# Designing a minibinder against a bacterial DUF1643 domain-containing protein

Target sequence: MKTGAYFSVCRKYRYSLWRSWDDSKPYAMFIGLNPSTADEKADDPTIRRCINFSKEWGFGGLYMVNLFAFRATKPSDLMRAVEPVGSDNDKQIKTLASNAGIVVAAWGNDGTYLHRSKEITKMLPNLKCLKINKSGEPAHPLYQPKSARPKNR

Starting binder sequence: MSESEQRALFREIYDGLKRKGYSREELEALRDVALEQYDAHAKKKGGTPAYERRKAQIQTRIAAINEALR

A model of the two together, with the target as the first chain:
Amino acid sequence: MKTGAYFSVCRKYRYSLWRSWDDSKPYAMFIGLNPSTADEKADDPTIRRCINFSKEWGFGGLYMVNLFAFRATKPSDLMRAVEPVGSDNDKQIKTLASNAGIVVAAWGNDGTYLHRSKEITKMLPNLKCLKINKSGEPAHPLYQPKSARPKNR
Amino acid sequence: MSESEQRALFREIYDGLKRKGYSREELEALRDVALEQYDAHAKKKGGTPAYERRKAQIQTRIAAINEALR
């Protein structure tokens, strides 16, 4: 499995993370809220779940991007950041989405922070999701069954 | 809260902060208080419109303070 990630020089921002296991197939792209602990080599529970979804759906890899590129494990730490999106984030999202076999919104209820869910939905009109929460926001991957399939929003 | 309501609240809070002329240290202290309010709110039972409205109000205050800190 080929692995990697694109960080800012200071490593406070992770703009994208990728895992590839079959170059002959398109990749799936997931859009989360913000990065946690996964890096170029190490997976976290969210990345492992998304790898399993991507394999089950017939894709040959994944990219993980986020509404906010700022690395934080707690929502309050994310909100303390003055510029949580990151300067390269929207460019990465646009470029990677244009080549993806599917783009799945999975950022949860906090995606409304700074109006990011609306901004990205306008940028990427054909987003899929795993589930729509009662709030109208797409659900996070960790709380979905392993058998979940992508749905229209 | 609608996006238009959130933008109006942001403007109201931000303009108030600028009129007061808070120092960077004072703005950081105000942000710490708002972050504590967010954490306390997050511990409450969610799933209602009132819960989501209050969450958005706290988030909007934090965003306005951050803009003033820029």

All structures and binding effects described here were predicted by computation, and none was measured experimentally.

## Around the target's Met79 and Glu83

The R70Y mutant was far inferior to the starting design by the score. Arg70, at the binder's C-terminus, had rested against the target's Val82 and Glu83 and formed a salt bridge with the latter. Tyrosine lacks the positive charge for that pairing, a possible reason why the mutant could not be placed reliably on the target.

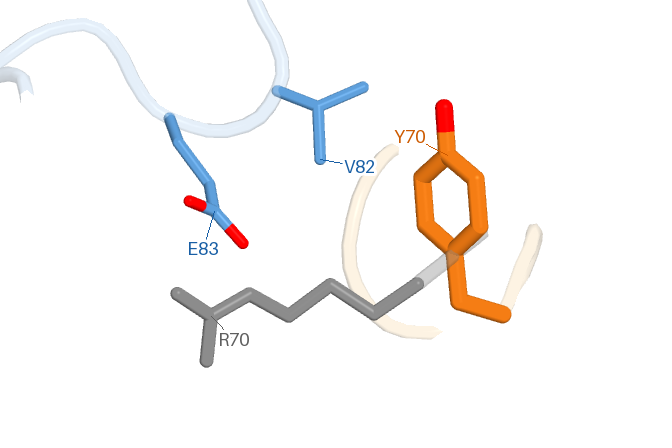
R70Y beside the target's Val82 and Glu83, with the old side chain gray, the new one orange and target residues blue. These views use one predicted model apiece and draw its polar contacts as dashes; the text counts only contacts that most of the models share.

With I62W, computed binding went down sharply. Ile62, in the binder's third helix, had made a hydrophobic contact with the target's Met79. No dependable complex emerged with tryptophan, whose large, rigid rings may not have fitted the space.

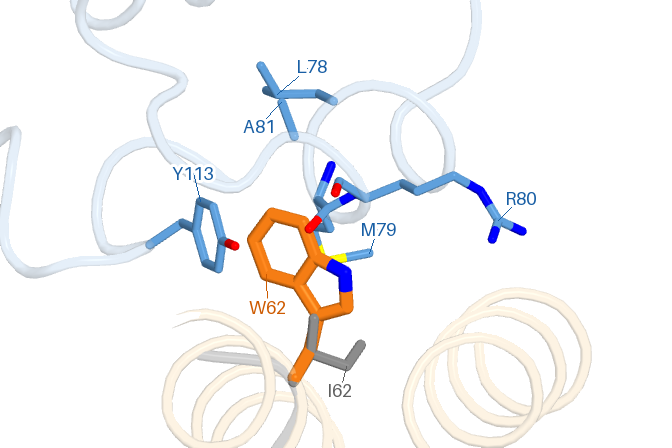
I62W laid onto the earlier pose, near the target's Met79 and Tyr113.

Q6I + R31A was predicted to be very damaging. Gln6, in the binder's first helix, had touched the target's His115. Arg31, in the second, had lain against the target's Arg80 despite their like charges and hydrogen-bonded to its backbone. Alanine cannot make that side-chain bond, but the mutant's placement was uncertain and neither change could be blamed individually.

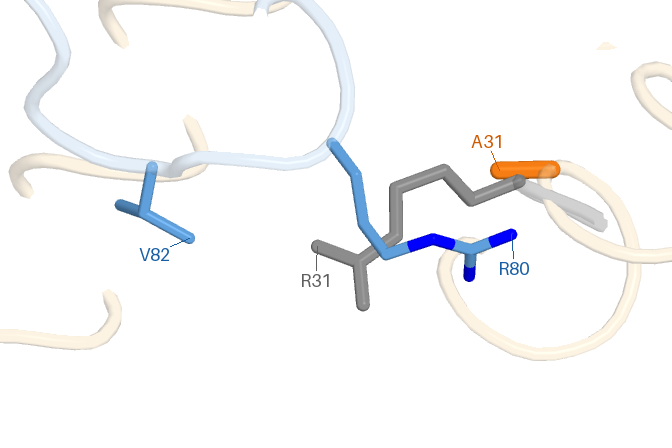
R31A laid onto the earlier pose, near the target's Arg80 and Val82.

E52H + N66E made the modelled interaction much weaker. In the binder's third helix, Glu52 had only grazed the target's Asn109, whereas Asn66 had touched Val82 and hydrogen-bonded to the backbone of Met79 and Ala81. Asn66 thus had more to lose, although this double mutant, which yielded no trustworthy arrangement, could not separate the effects.

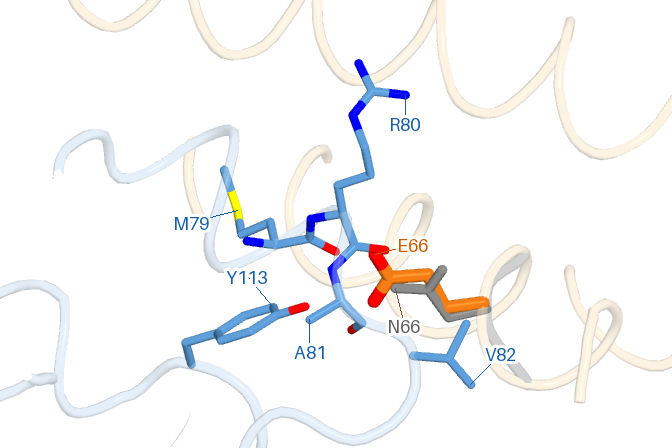
N66E laid onto the earlier pose, near the target's Met79, Ala81 and Val82.

R70H was predicted to destabilize the complex greatly. The histidine still touched the target's Val82, but a hydrogen bond to Glu83 replaced the salt bridge, and the binder's Glu3 stopped packing against the target's Lys118. Like tyrosine, the largely neutral histidine seemed a poor substitute for a long, positive side chain. The starting design remained the running best.

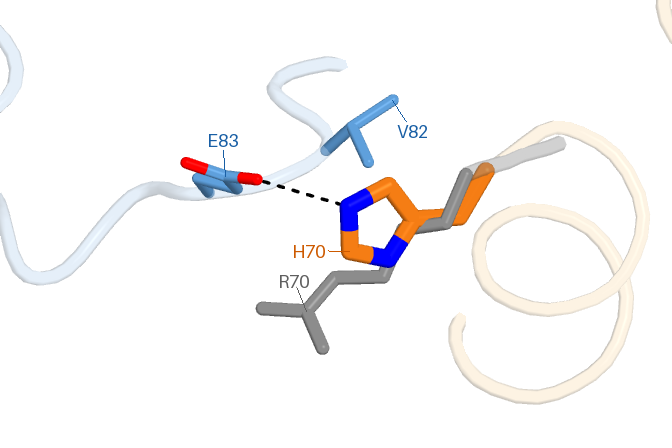
R70H beside the target's Val82 and Glu83.

## The interface margins and the target's Tyr113

Computed binding went up with E67R. Neither side chain at this position in the third helix made steady contact with the target, but hydrogen bonds appeared elsewhere: from the binder's Lys55 to the target's Asn109 backbone, Gln59 to Thr112, and Asn66 to Tyr113. Meanwhile, Lys55 lost its salt bridge with the target's Asp110, and the binder's Glu3 and Arg7 left His115. The charge reversal may have indirectly favored a different seating of the helix. This mutant became the running best.

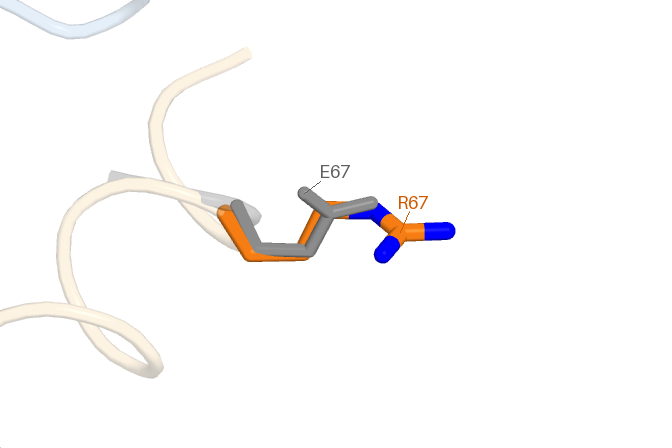
E67R, with no target residue close enough to be drawn.

F10H was inferior to the running best by the score. Position 10, in the first helix, had no persistent target contact before or after, yet the binder's Asn66 lost its hydrogen bond to the target's Tyr113. Replacing a hydrophobic ring with a polar one may have disturbed the binder's own packing.

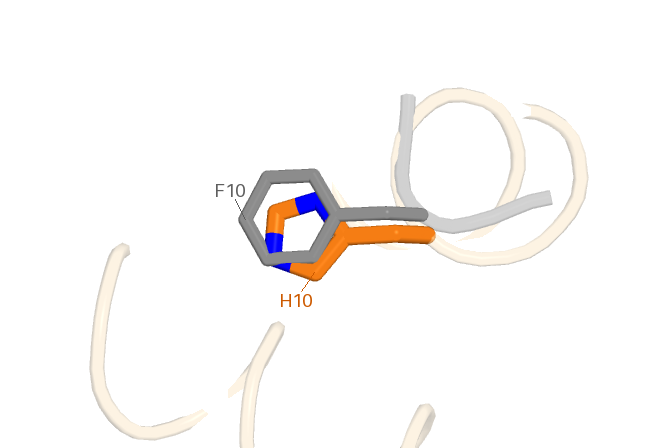
F10H, with no target residue close enough to be drawn.

The modelled interaction became far weaker with I62E + A63F, and no convincing complex was found. The binder's Ile62 had packed against the target's Met79 and Tyr113, while Ala63 had just brushed Tyr113 and Leu114. A charge on that hydrophobic patch, a bulky ring beside it, or both could have been responsible.

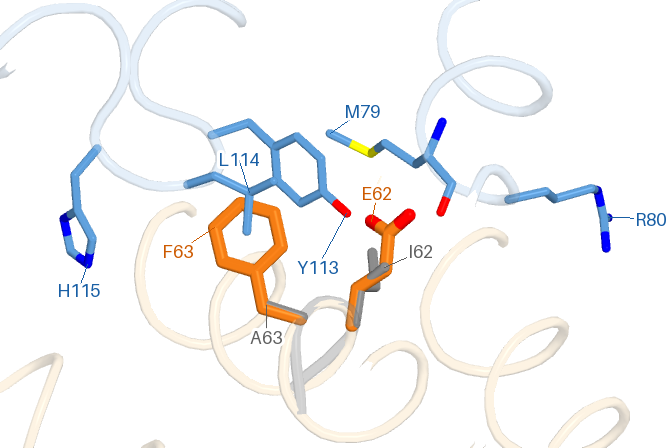
I62E + A63F laid onto the earlier pose, near the target's Met79, Tyr113 and Leu114.

Q59S was predicted to be damaging. Serine in the third helix kept glutamine's contact with the target's Tyr113 but lost the hydrogen bond to Thr112, probably for lack of reach. The bonds from the binder's Lys55 to Asn109 and Asn66 to Tyr113 also vanished. Lys55 returned to the target's Asp110 and the binder's Arg7 to His115, suggesting a drift back toward the starting arrangement.

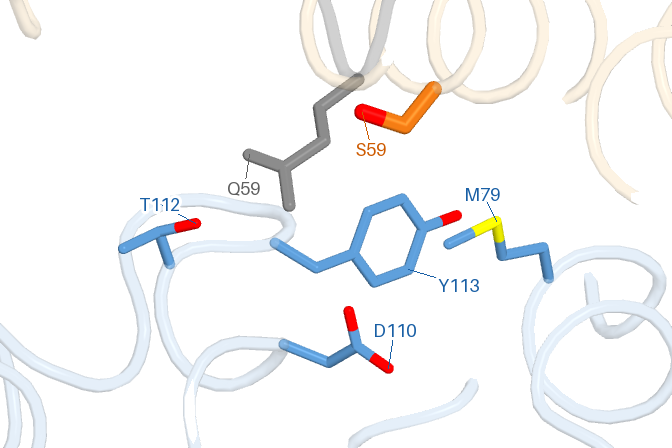
Q59S beside the target's Thr112 and Tyr113.

E36A + K45P was predicted to stabilize the complex and became the running best, retaining E67R. Neither position 36, in the second helix, nor position 45, in the following loop, held a steady target contact before or after. Alanine favors helices and proline stiffens loops, so the binder's fold may have benefited, but the contacts offered no explanation and neither change was tested alone.

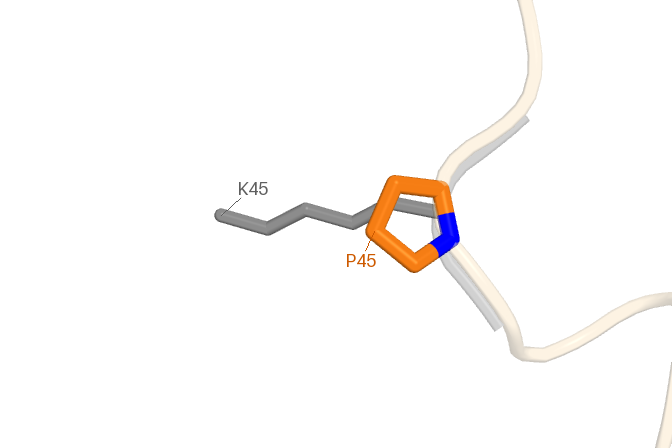
K45P, with no target residue close enough to be drawn.

Q59Y sent computed binding steeply down. Tyrosine preserved the hydrogen bond to the target's Thr112 and the contact with Tyr113, and also reached Met79. The first helix gained contacts with the target's His115 and Lys118. However, the binder's Ile62 and Asn66 both lost hold of Tyr113, and Lys55 lost its bond to Asn109. Since serine had also disrupted neighboring bonds, glutamine's size probably let the rest of the helix sit well.

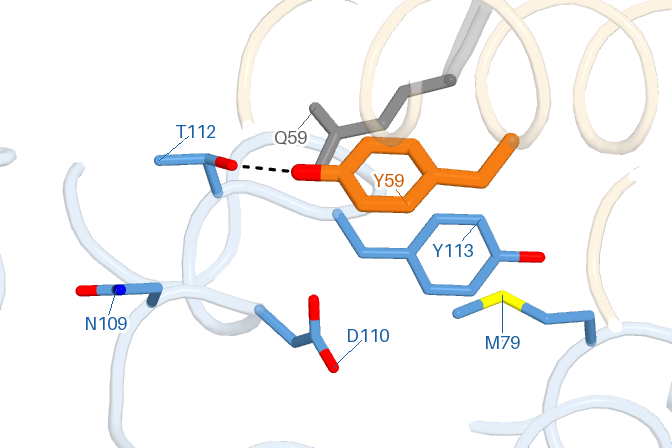
Q59Y beside the target's Met79, Thr112 and Tyr113.

## Around the target's Asp110, Ser135 and Arg80

By the score, Y38F + N66Y was greatly inferior. Tyr38, in the binder's second helix, had packed against the target's Met79 and Asp110 and hydrogen-bonded to Asp110. Asn66 had touched Val82 and bonded to Tyr113 and the Met79 backbone. One change removed a hydroxyl and the other replaced a compact amide with a ring; their shares in the result were unknown, as was the mutant's position on the target.

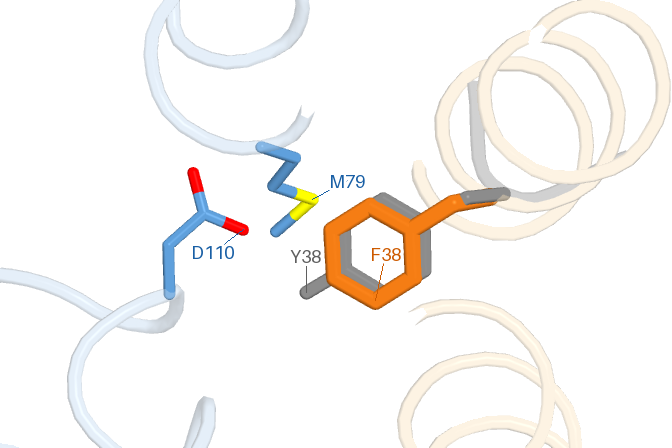
Y38F laid onto the earlier pose, near the target's Met79 and Asp110.

Y38T + R70P was predicted to be severely destabilizing, with no reliable binding arrangement. Threonine was probably too short to span the target's Met79 and Asp110 as tyrosine had, and proline could not reproduce arginine's salt bridge with Glu83. Either loss might have sufficed.

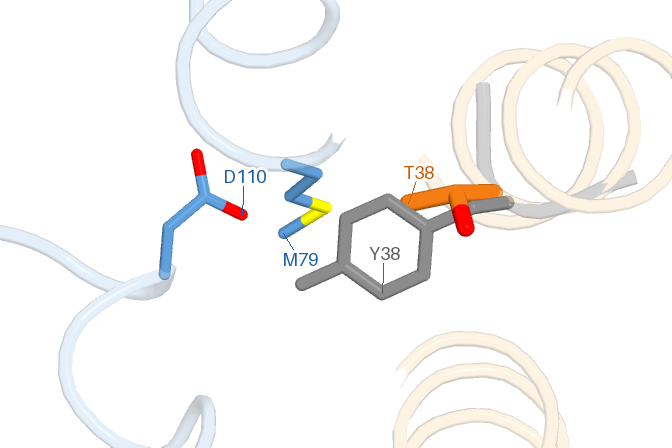
Y38T laid onto the earlier pose, near the target's Met79 and Asp110.

The modelled interaction got weaker with E52S. The binder's Glu52 had by now settled against the target's Ser135, a contact the shorter serine did not keep. Farther along the helix, Gln59 lost its bond to the target's Thr112, and Ile62 and Asn66 let go of Tyr113. Salt bridges gained with the target's Lys118 and Asp110, and a hydrogen bond to Ser76, apparently did not compensate.

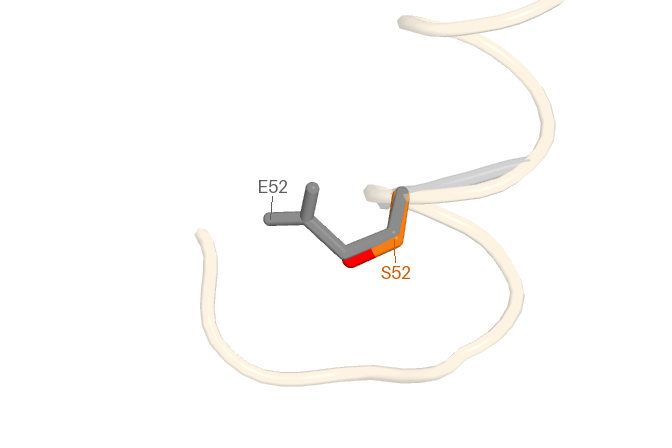
E52S, with the old binder laid onto the new pose and no target residue close enough to be drawn.

R31Y + L69M lowered computed binding greatly and left the complex poorly defined. The binder's Arg31 had packed against the target's Arg80 and bonded to its backbone, while Leu69, in the third helix, had scarcely touched Val82. As with alanine earlier, removing the like charge brought no net gain, but a second change again obscured the cause.

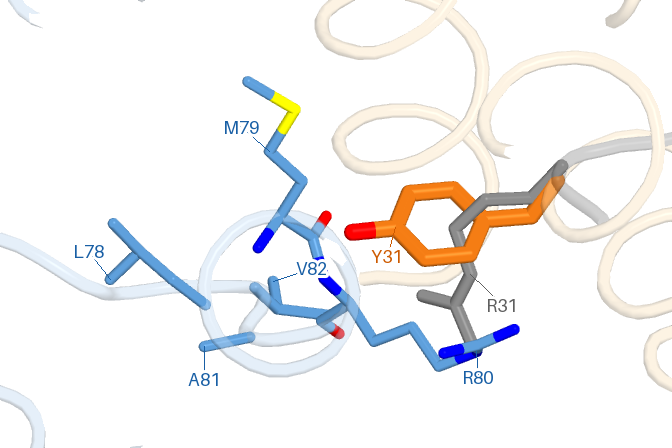
R31Y laid onto the earlier pose, near the target's Arg80 and Val82.

N66E on its own was predicted to be highly damaging. Asparagine had touched the target's Val82 and bonded to both Tyr113 and the Met79 backbone. Glutamate is longer, negatively charged and unable to donate a hydrogen bond to a backbone carbonyl, which may explain why no credible complex was obtained. This change could therefore have accounted for the earlier E52H + N66E result.

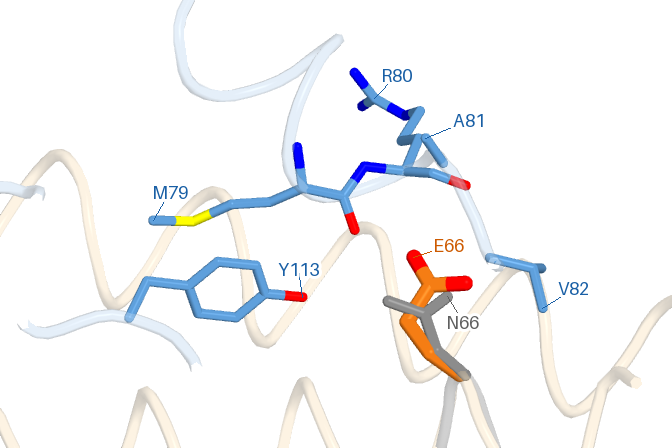
N66E laid onto the earlier pose, near the target's Met79, Val82 and Tyr113.

## The binder's first loop and the target's Asn109

Y22K was predicted to be advantageous. Neither residue at this position, between the binder's first two helices, made lasting contact with the target, although the binder's Glu3 regained its salt bridge with the target's Lys118. The effect was presumably indirect. The change joined the others in the running best.

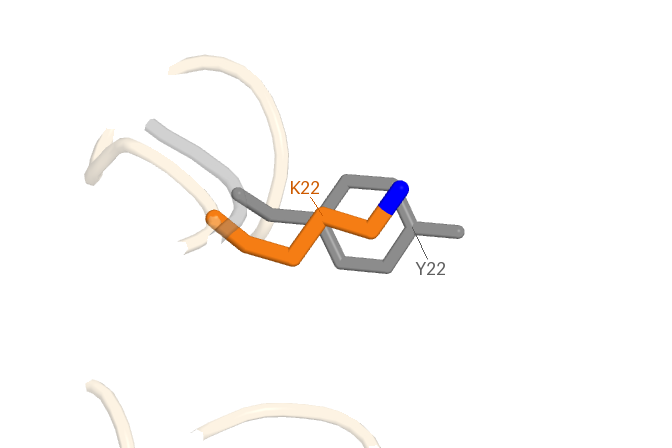
Y22K, with no target residue close enough to be drawn.

K55M was predicted to be tolerated, leaving computed binding about level, and was not carried forward. Lysine had bonded to the target's Asn109 backbone and touched Thr112; methionine did neither consistently. The binder's Gln59 also stopped packing against Thr112, while Tyr38 gained contacts with the target's Pro75 and Ser76, perhaps offsetting the losses.

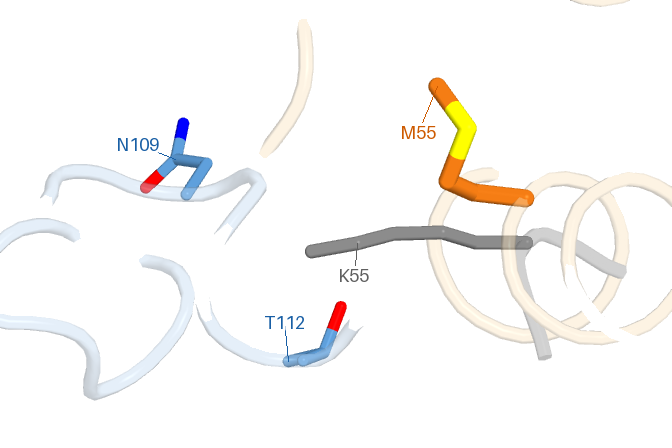
K55M beside the target's Asn109 and Thr112.

## What this target wants from a binder

The best design overall carried Y22K + E36A + K45P + E67R. It was far superior to the start by the score, and its interface was predicted with confidence.

Final binder sequence: MSESEQRALFREIYDGLKRKGKSREELEALRDVALAQYDAHAKKPGGTPAYERRKAQIQTRIAAINRALR

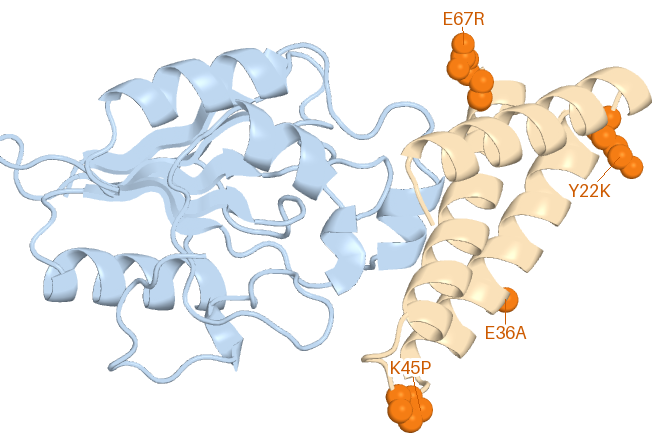
The whole final complex, with the target pale blue, the binder pale orange and side chains that differ from the start as orange spheres.

The predictions favored a well-seated third helix against the target's Met79, Thr112 and Tyr113. That meant a medium-length amide at binder position 59, a moderately sized hydrophobic residue at 62, and a compact hydrogen-bond donor at 66. Glutamate was preferred to serine at 52, beside the target's Ser135. Arginine was preferred at 70, beside Val82, although its salt bridge with Glu83 was absent from the final model. Lysine at 55 appeared replaceable.

In the second helix, the favored design used Tyr38 to link the target's Met79 and Asp110, and Arg31, Asp32 and Leu35 to engage Arg80. In the first, Glu3 and Gln6 met the target's Lys118 and His115. These positions were changed only in pairs or not at all, so their individual needs were less certain.

The predictions argued against aromatic rings at 59, 62 and 70, a short side chain at 59, glutamate at 66 and histidine at 10. Every retained change lay at a position without steady target contact, so the modelled route to a better binder was to preserve the contacting side chains and adjust the scaffold around them.